Editing a minibinder against a Peribacillus DUF3870 domain-containing protein

The target is a DUF3870 domain-containing protein from Peribacillus, modelled with this sequence: MDDAKTILVTGYAKVPKALPMLDIHKRVGIVLEINEVTHIIENADVTFIAKLPWDFFKKLMIGYDLSQGVNPLIKTIRQYHESPSRQVIIMALQAVEQRYGDFLKQ

The starting binder is: SEEEEEEELSEEEEEEILERSIRVARLEFESALRNASRISRRTFREELEEIRELVEELEAITPSEDLREFAEQVRSLQRAVN

This is the structural model for those sequences.
Amino acid sequence: MDDAKTILVTGYAKVPKALPMLDIHKRVGIVLEINEVTHIIENADVTFIAKLPWDFFKKLMIGYDLSQGVNPLIKTIRQYHESPSRQVIIMALQAVEQRYGDFLKQ
Amino acid sequence: SEEEEEEELSEEEEEEILERSIRVARLEFESALRNASRISRRTFREELEEIRELVEELEAITPSEDLREFAEQVRSLQRAVN
């Protein structure tokens, strides 16, 4: 029942604008460990963002019920803080939603 | 209107971001390998391409022998899958 039936789903995005100091911010990969029975995110990681936003997004994602889609997460992200990484994170999260949805249709 | 200000990061902050990104790239690669039989070939190819792009960008920003070998490992697997 339980149980440790999780998968890792990734989403990746980049913005077309590139500056040397912004190359770190122009790409984001999100990795979610999702319980495929409950749809709860059990763990999360994100590339290319600073530690404070990383802590925030990790805490926001862990425990979230992905069967609700990603729009509630996106609203929270837009309300929390304006940052150069915000748009790229939103795009990567949308990619994760699509991939998880495709996985479930199998 | 968009305000595009460059964020100033200390050298230590940039290094931490890069090391975490390398760790995530390796996790993505290991995850792709572990799940290869459960995901579509198209998804597997997409994941490998994303990993390749990430590792090559990391190698360009912070060259190392470890990253060079990792990038070659990813490219080798891509060729085997094609």

Every structure and binding outcome here comes from computation, with no experimental measurement behind it.

What does E6F+E47D+E57M do to the starting binder? The modelled interaction gets stronger, and this candidate becomes the template for further edits. Binder E57 paired with target R27 but sat near the like-charged target D23, whereas M57 rests against target I24. In a shifted pose, binder F6 reaches target H25 and binder D47 forms a salt bridge with target R99. Relief of repulsion may help, but the three effects cannot be separated here.

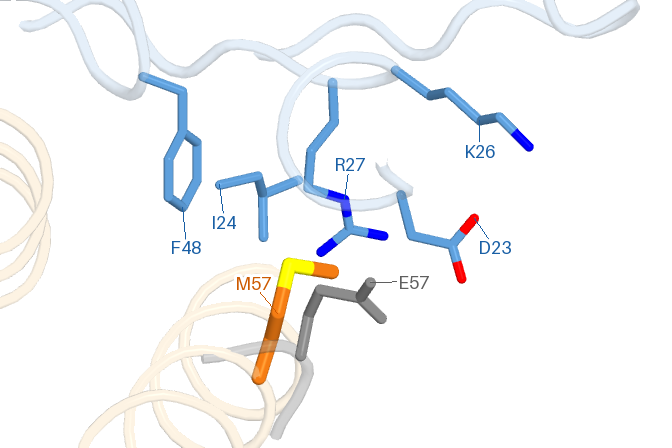
E57M with target D23, I24 and R27, showing the old side chain in gray, the new one in orange and target residues in blue. Here and below, any dashes link polar atoms that lie close in one sampled model; the discussion ignores those that don't recur across predictions.

How does F6I+E7V+I17V fare on that template? It weakens the modelled interaction and is dropped. Binder I17 lay against target F48, I49 and A50, while the shorter valine only grazes the surface. Binder residue 6 moves from target H25 to P20, and binder V7 meets target A50. The pose changes, and binder R20 and S21 lose their hydrogen bonds to the target backbone, a plausible cost.

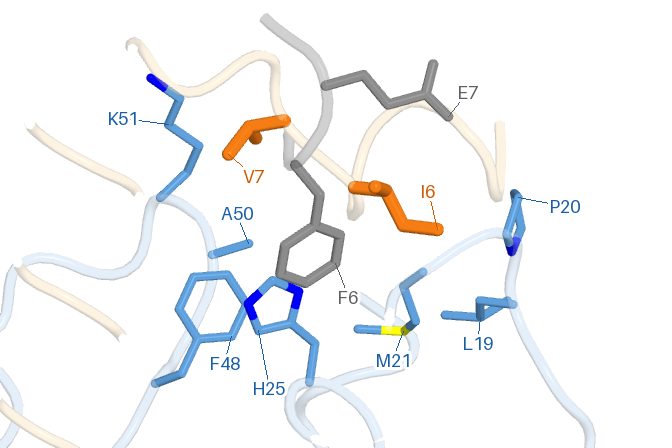
F6I+E7V with target P20, H25 and A50.

What about E28M, in the first helix? The modelled interaction becomes much stronger, and the edit joins the template. The glutamate lay against target T10 and Y12, and methionine contacts target T10, G29 and V31. This uncharged patch of strand is probably a poor place to bury a carboxylate, which must give up water. Binder E46 and E50 also gain salt bridges to target R99.

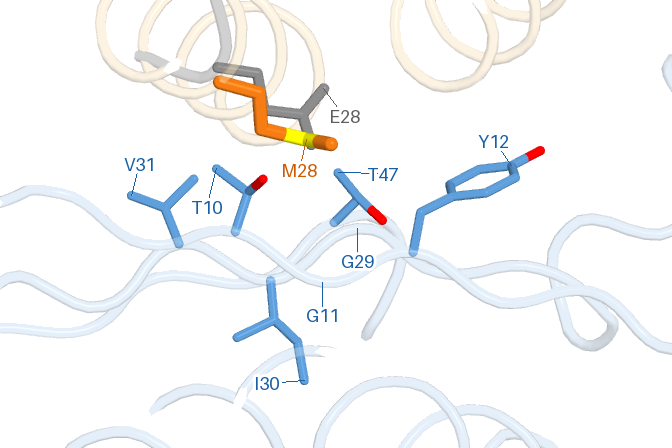
E28M with target T10, Y12, G29 and V31.

What follows from L27M+M28Q+R38I? A much weaker modelled interaction, so the template stays. Binder L27 and M28 both covered target V31, while binder R38 paired with target E36 and leaned on target F103. The candidate cannot be placed reliably, leaving no new contacts to read. The missing positive charge or the more polar residue 28 could be responsible.

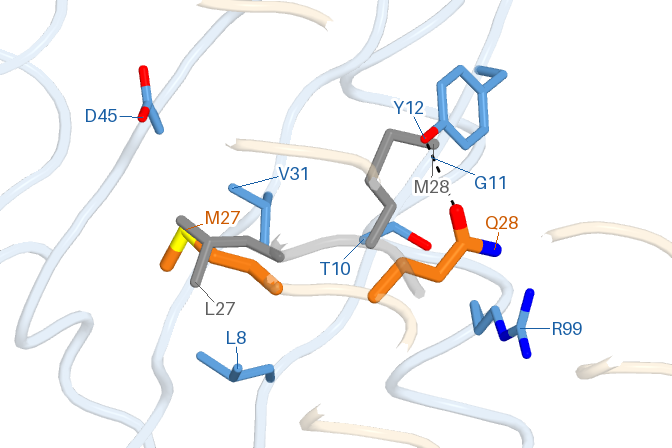
L27M+M28Q with target L8, T10 and V31.

Where does E5N+S31D+M57V lead? The modelled interaction gets weaker, and the edits are discarded. Binder M57 spanned target D23, I24, R27 and F48, of which valine reaches only R27. Binder D31 contacts target L8 and T10 but lacks serine's hydrogen bond to the L8 backbone, and binder residue 5 lets go of target H25. Any of these losses may matter.

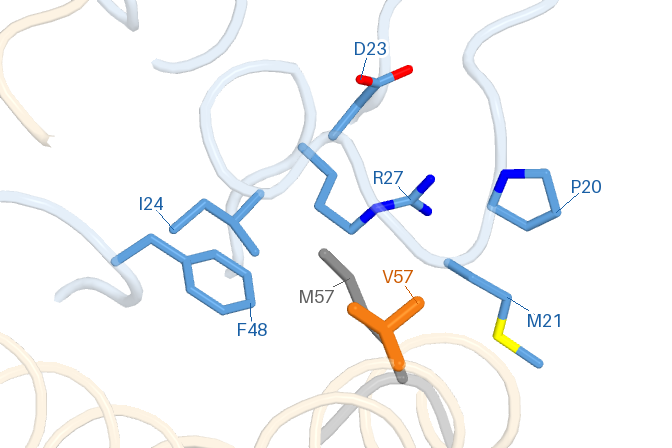
M57V with target D23, I24, R27 and F48.

How does M28A+S31A+E50N compare? This candidate strengthens the modelled interaction and becomes the template. Binder A28 only brushes the patch methionine covered, and binder A31 stays on target L8 without the hydrogen bond. Binder N50 keeps target Y12 but gives up the salt bridge to target R99. These losses do not explain a gain, though the helices may settle better: binder I39 now meets target F103, and binder L54 adds target Y12 and R27.

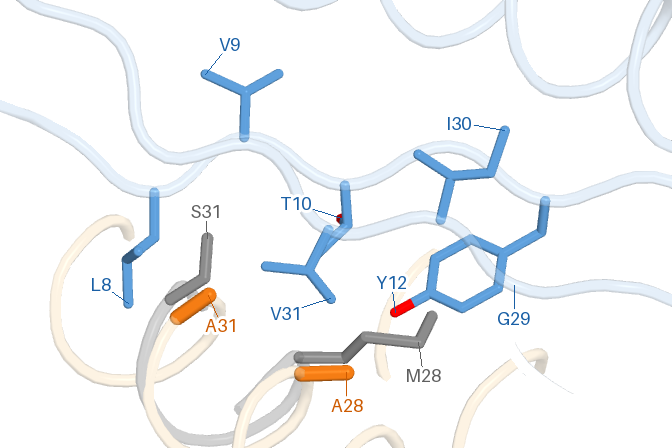
M28A+S31A with target L8, T10 and V31.

What happens with E53V+L54Q+L58A, all in the second helix? The modelled interaction is much weaker, and nothing is kept. Binder L54 sat against target Y12, R27 and F48, whereas glutamine offers just a hydrogen bond to Y12. Binder A58 falls short of target F48, and binder V53 cannot form the salt bridge to target R27. The pose moves, probably in part because the target's aromatic rings lose hydrophobic cover.

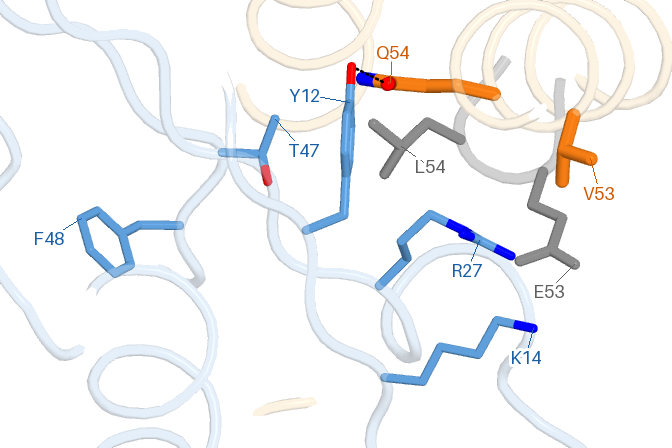
E53V+L54Q with target Y12, R27 and F48.

And L9Y+A28M+E53V? The modelled interaction is about the same, so the template stands. Binder Y9 finds target A50 where leucine had no steady partner, and binder M28 spreads over the patch around target T10 and V31. Binder V53 touches target R27 without a salt bridge. Either these changes matter little or they cancel out.

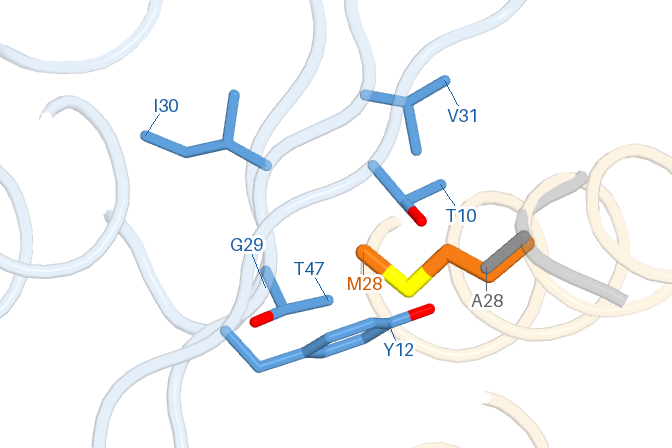
A28M with target T10, Y12, V31 and T47.

What is the effect of T43A+E53D+L54Q? It greatly weakens the modelled interaction and is set aside. Binder residue 43 loses target R99, the shorter D53 no longer bridges to target R27, and binder Q54 only skims the surface. As the pose shifts, binder I17 leaves target I49 and A50. Both candidates with L54Q have fared badly, which suggests a need for leucine's nonpolar packing, although neither isolates the edit.

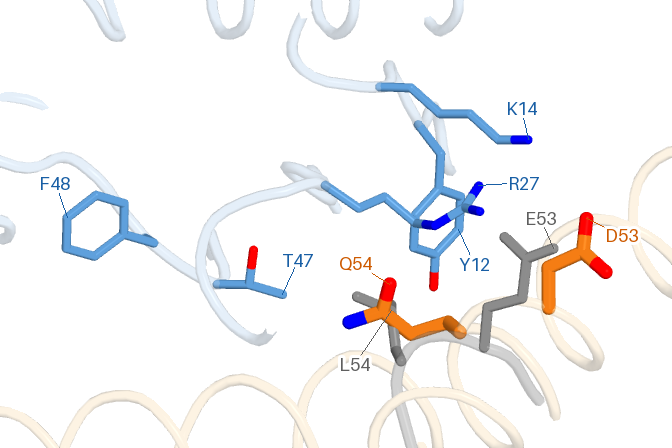
E53D+L54Q with target Y12, R27, T47 and F48.

What does R38E do in the loop after the first helix? The modelled interaction gets much weaker, so arginine stays. Binder R38 formed a salt bridge with target E36 and lay against target F103. Glutamate keeps neither contact and merely grazes target Q106 in an altered pose. This lone edit shows that the position matters, most likely because it puts an acid where the target's acid had a positive partner.

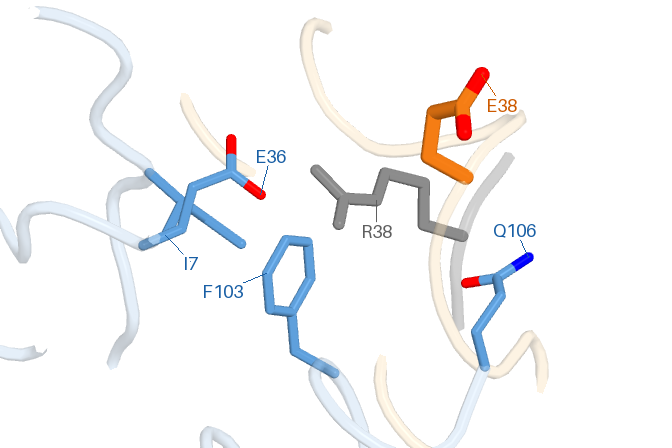
R38E with target E36, F103 and Q106.

How does I51E turn out? The modelled interaction weakens, and the template keeps isoleucine. Binder I51 hardly reached target Y12, and glutamate makes a hydrogen bond to it. However, binder L54 loses target Y12 and R27, and binder N35 loses target F103. The new bond apparently does not repay the lost packing.

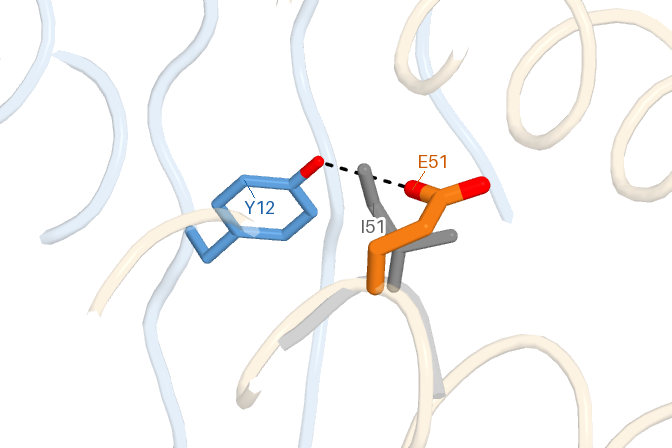
I51E with target Y12.

What about A28M by itself? The modelled interaction is essentially unchanged, and alanine remains. Methionine again covers target T10, G29 and V31, but binder L54 leaves target Y12 and R27, and binder R23 loses its salt bridge to target D45. Since small and large nonpolar residues do about equally well, the earlier gain from E28M may owe more to removing glutamate than to adding bulk.

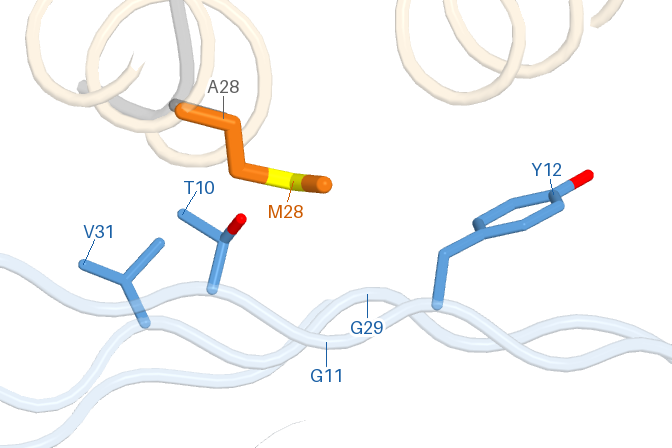
A28M with target T10, G29 and V31.

What comes of I61E? The modelled interaction holds about level, and the edit is not adopted. Binder I61 made only glancing contact with target I24, while glutamate rests against it. The position probably lies at the rim of the interface, where a charge can stay in water.

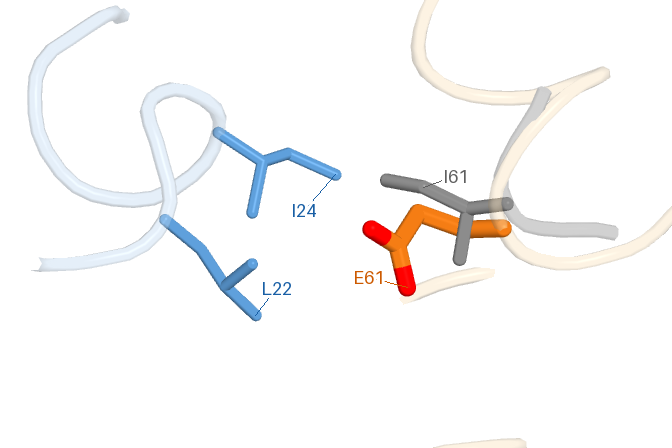
I61E with target L22 and I24.

How does the template respond to A31G+D47S+E53L? With a much weaker modelled interaction, so the candidate is dropped. No dependable pose emerges. The edits remove the acids that paired with target R99 and R27, along with the methyl group that touched target L8, and glycine may also loosen the first helix. The share of each is unknown.

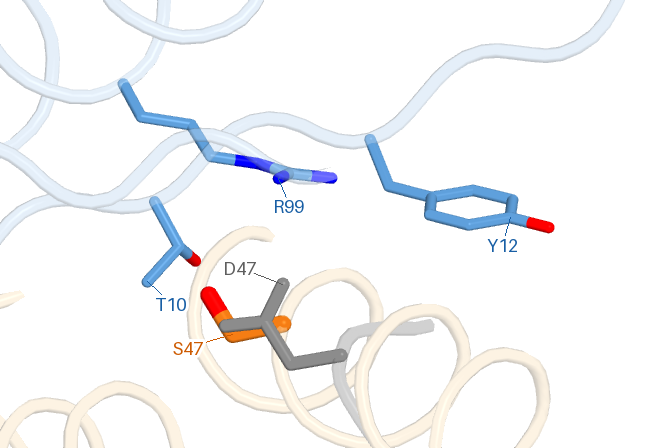
D47S with target T10, Y12 and R99.

What does L9Y do on its own? It leaves the modelled interaction about where it was, so the template keeps leucine. Binder L9, in the loop before the first helix, had no lasting contact with the target, whereas tyrosine lies against target A50. Touching so small a side chain from a loop probably buries too little surface to matter.

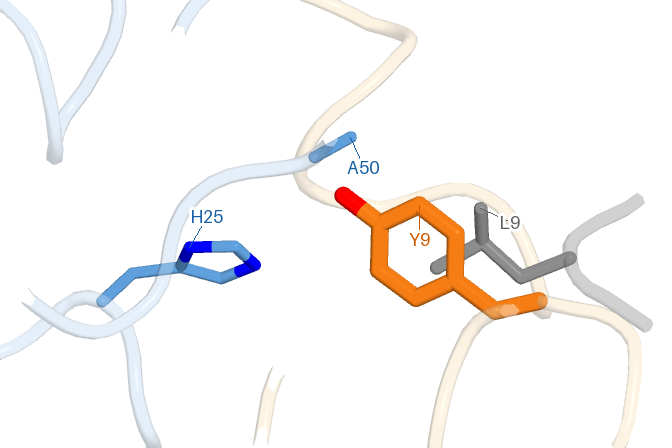
L9Y with target H25 and A50.

What does N35I+I39D+M57Q bring? The modelled interaction weakens sharply, and the template is retained. Binder N35 and I39 both lay on target F103, with N35 also hydrogen bonding to the backbone of target L8. Their replacements lose those contacts, and binder R38 loses its salt bridge to target E36. Binder Q57 keeps target F48 but not I24 or R27. A new salt bridge from binder D39 to target R99 seems too little compensation.

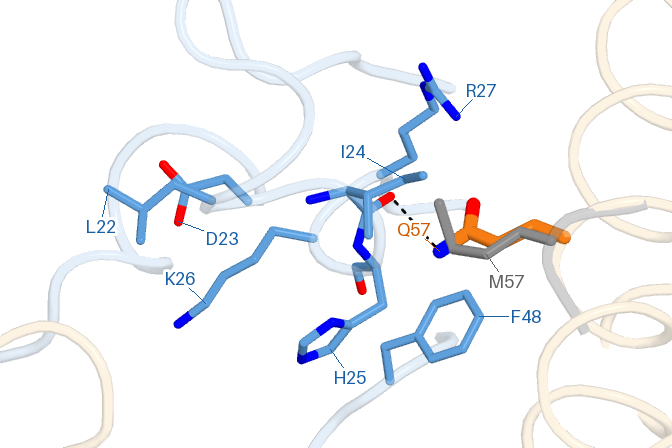
M57Q with target I24, R27 and F48.

What if D47E lengthens an acid in the second helix by one carbon? The modelled interaction becomes much weaker, so aspartate stays. Glutamate still pairs with target R99 and adds a hydrogen bond to target T10, but target R27 loses its salt bridge with binder E53 and its contact with binder L54. The extra length may seat the second helix less well, which suggests that E47D contributed in the first candidate.

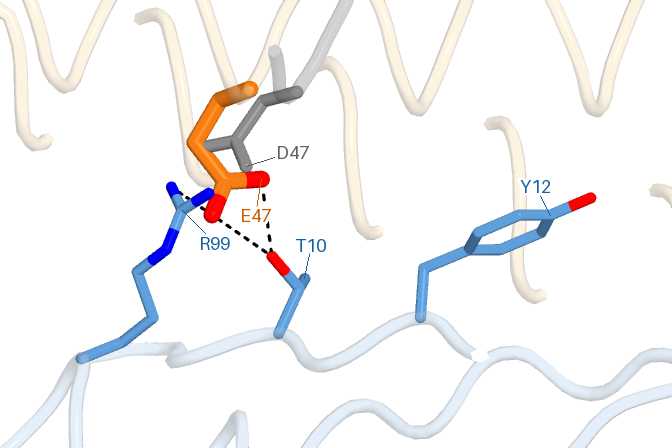
D47E with target T10, Y12 and R99.

How does I17Y+N50M+L54Y perform? It gives a much weaker modelled interaction and is not carried forward. Binder Y17 hydrogen bonds to the backbone of target I24 but leaves target I49 and A50. Binder Y54 retains only target Y12, which binder M50 now scarcely reaches. The pose shifts, and binder R20 and S21 lose their bonds to the target backbone. The tyrosines may be too bulky for these sites.

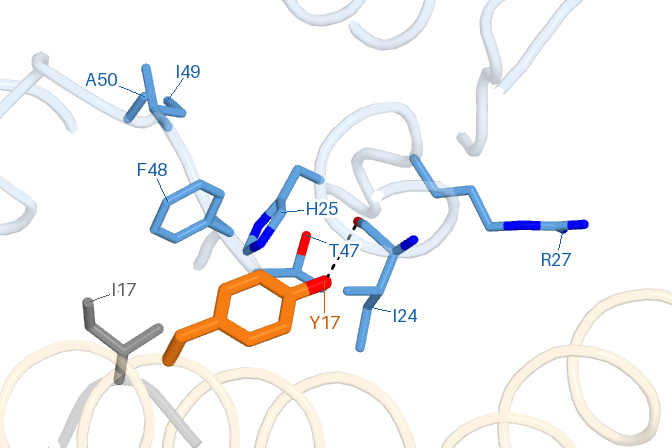
I17Y with target I24, F48, I49 and A50.

The best design overall carries E6F+E28A+S31A+E47D+E50N+E57M. Its modelled interaction is much stronger than the starting binder's, and its interface is predicted with confidence. Its sequence is: SEEEEFEELSEEEEEEILERSIRVARLAFEAALRNASRISRRTFREDLENIRELVEMLEAITPSEDLREFAEQVRSLQRAVN

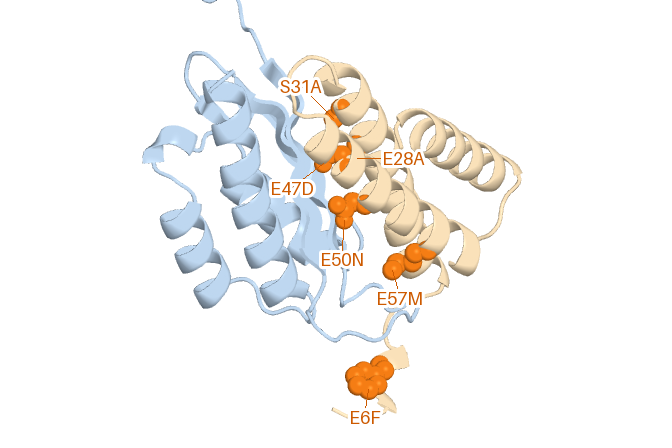
The final complex, with the target in pale blue, the binder in pale orange and side chains that differ from the start as orange spheres.

The predictions favor aliphatic side chains around target F48, supplied by binder I17, L54, M57 and L58. Candidates with shorter, polar or aromatic replacements there lose ground, though always alongside other edits. Binder R20, S21 and N35 add hydrogen bonds to the target backbone, while binder L27 and A31 cover target L8 and binder I39 covers target F103.

The clearest predicted charge preferences are arginine at binder position 38, facing target E36, and aspartate at binder position 47, facing target R99. Binder position 28 suits a nonpolar residue, either alanine or methionine, and binder positions 9 and 61 tolerate the changes tried. The predictions argue against glutamate at binder positions 28, 38, 47 and 51, and against trading established packing for an extra hydrogen bond.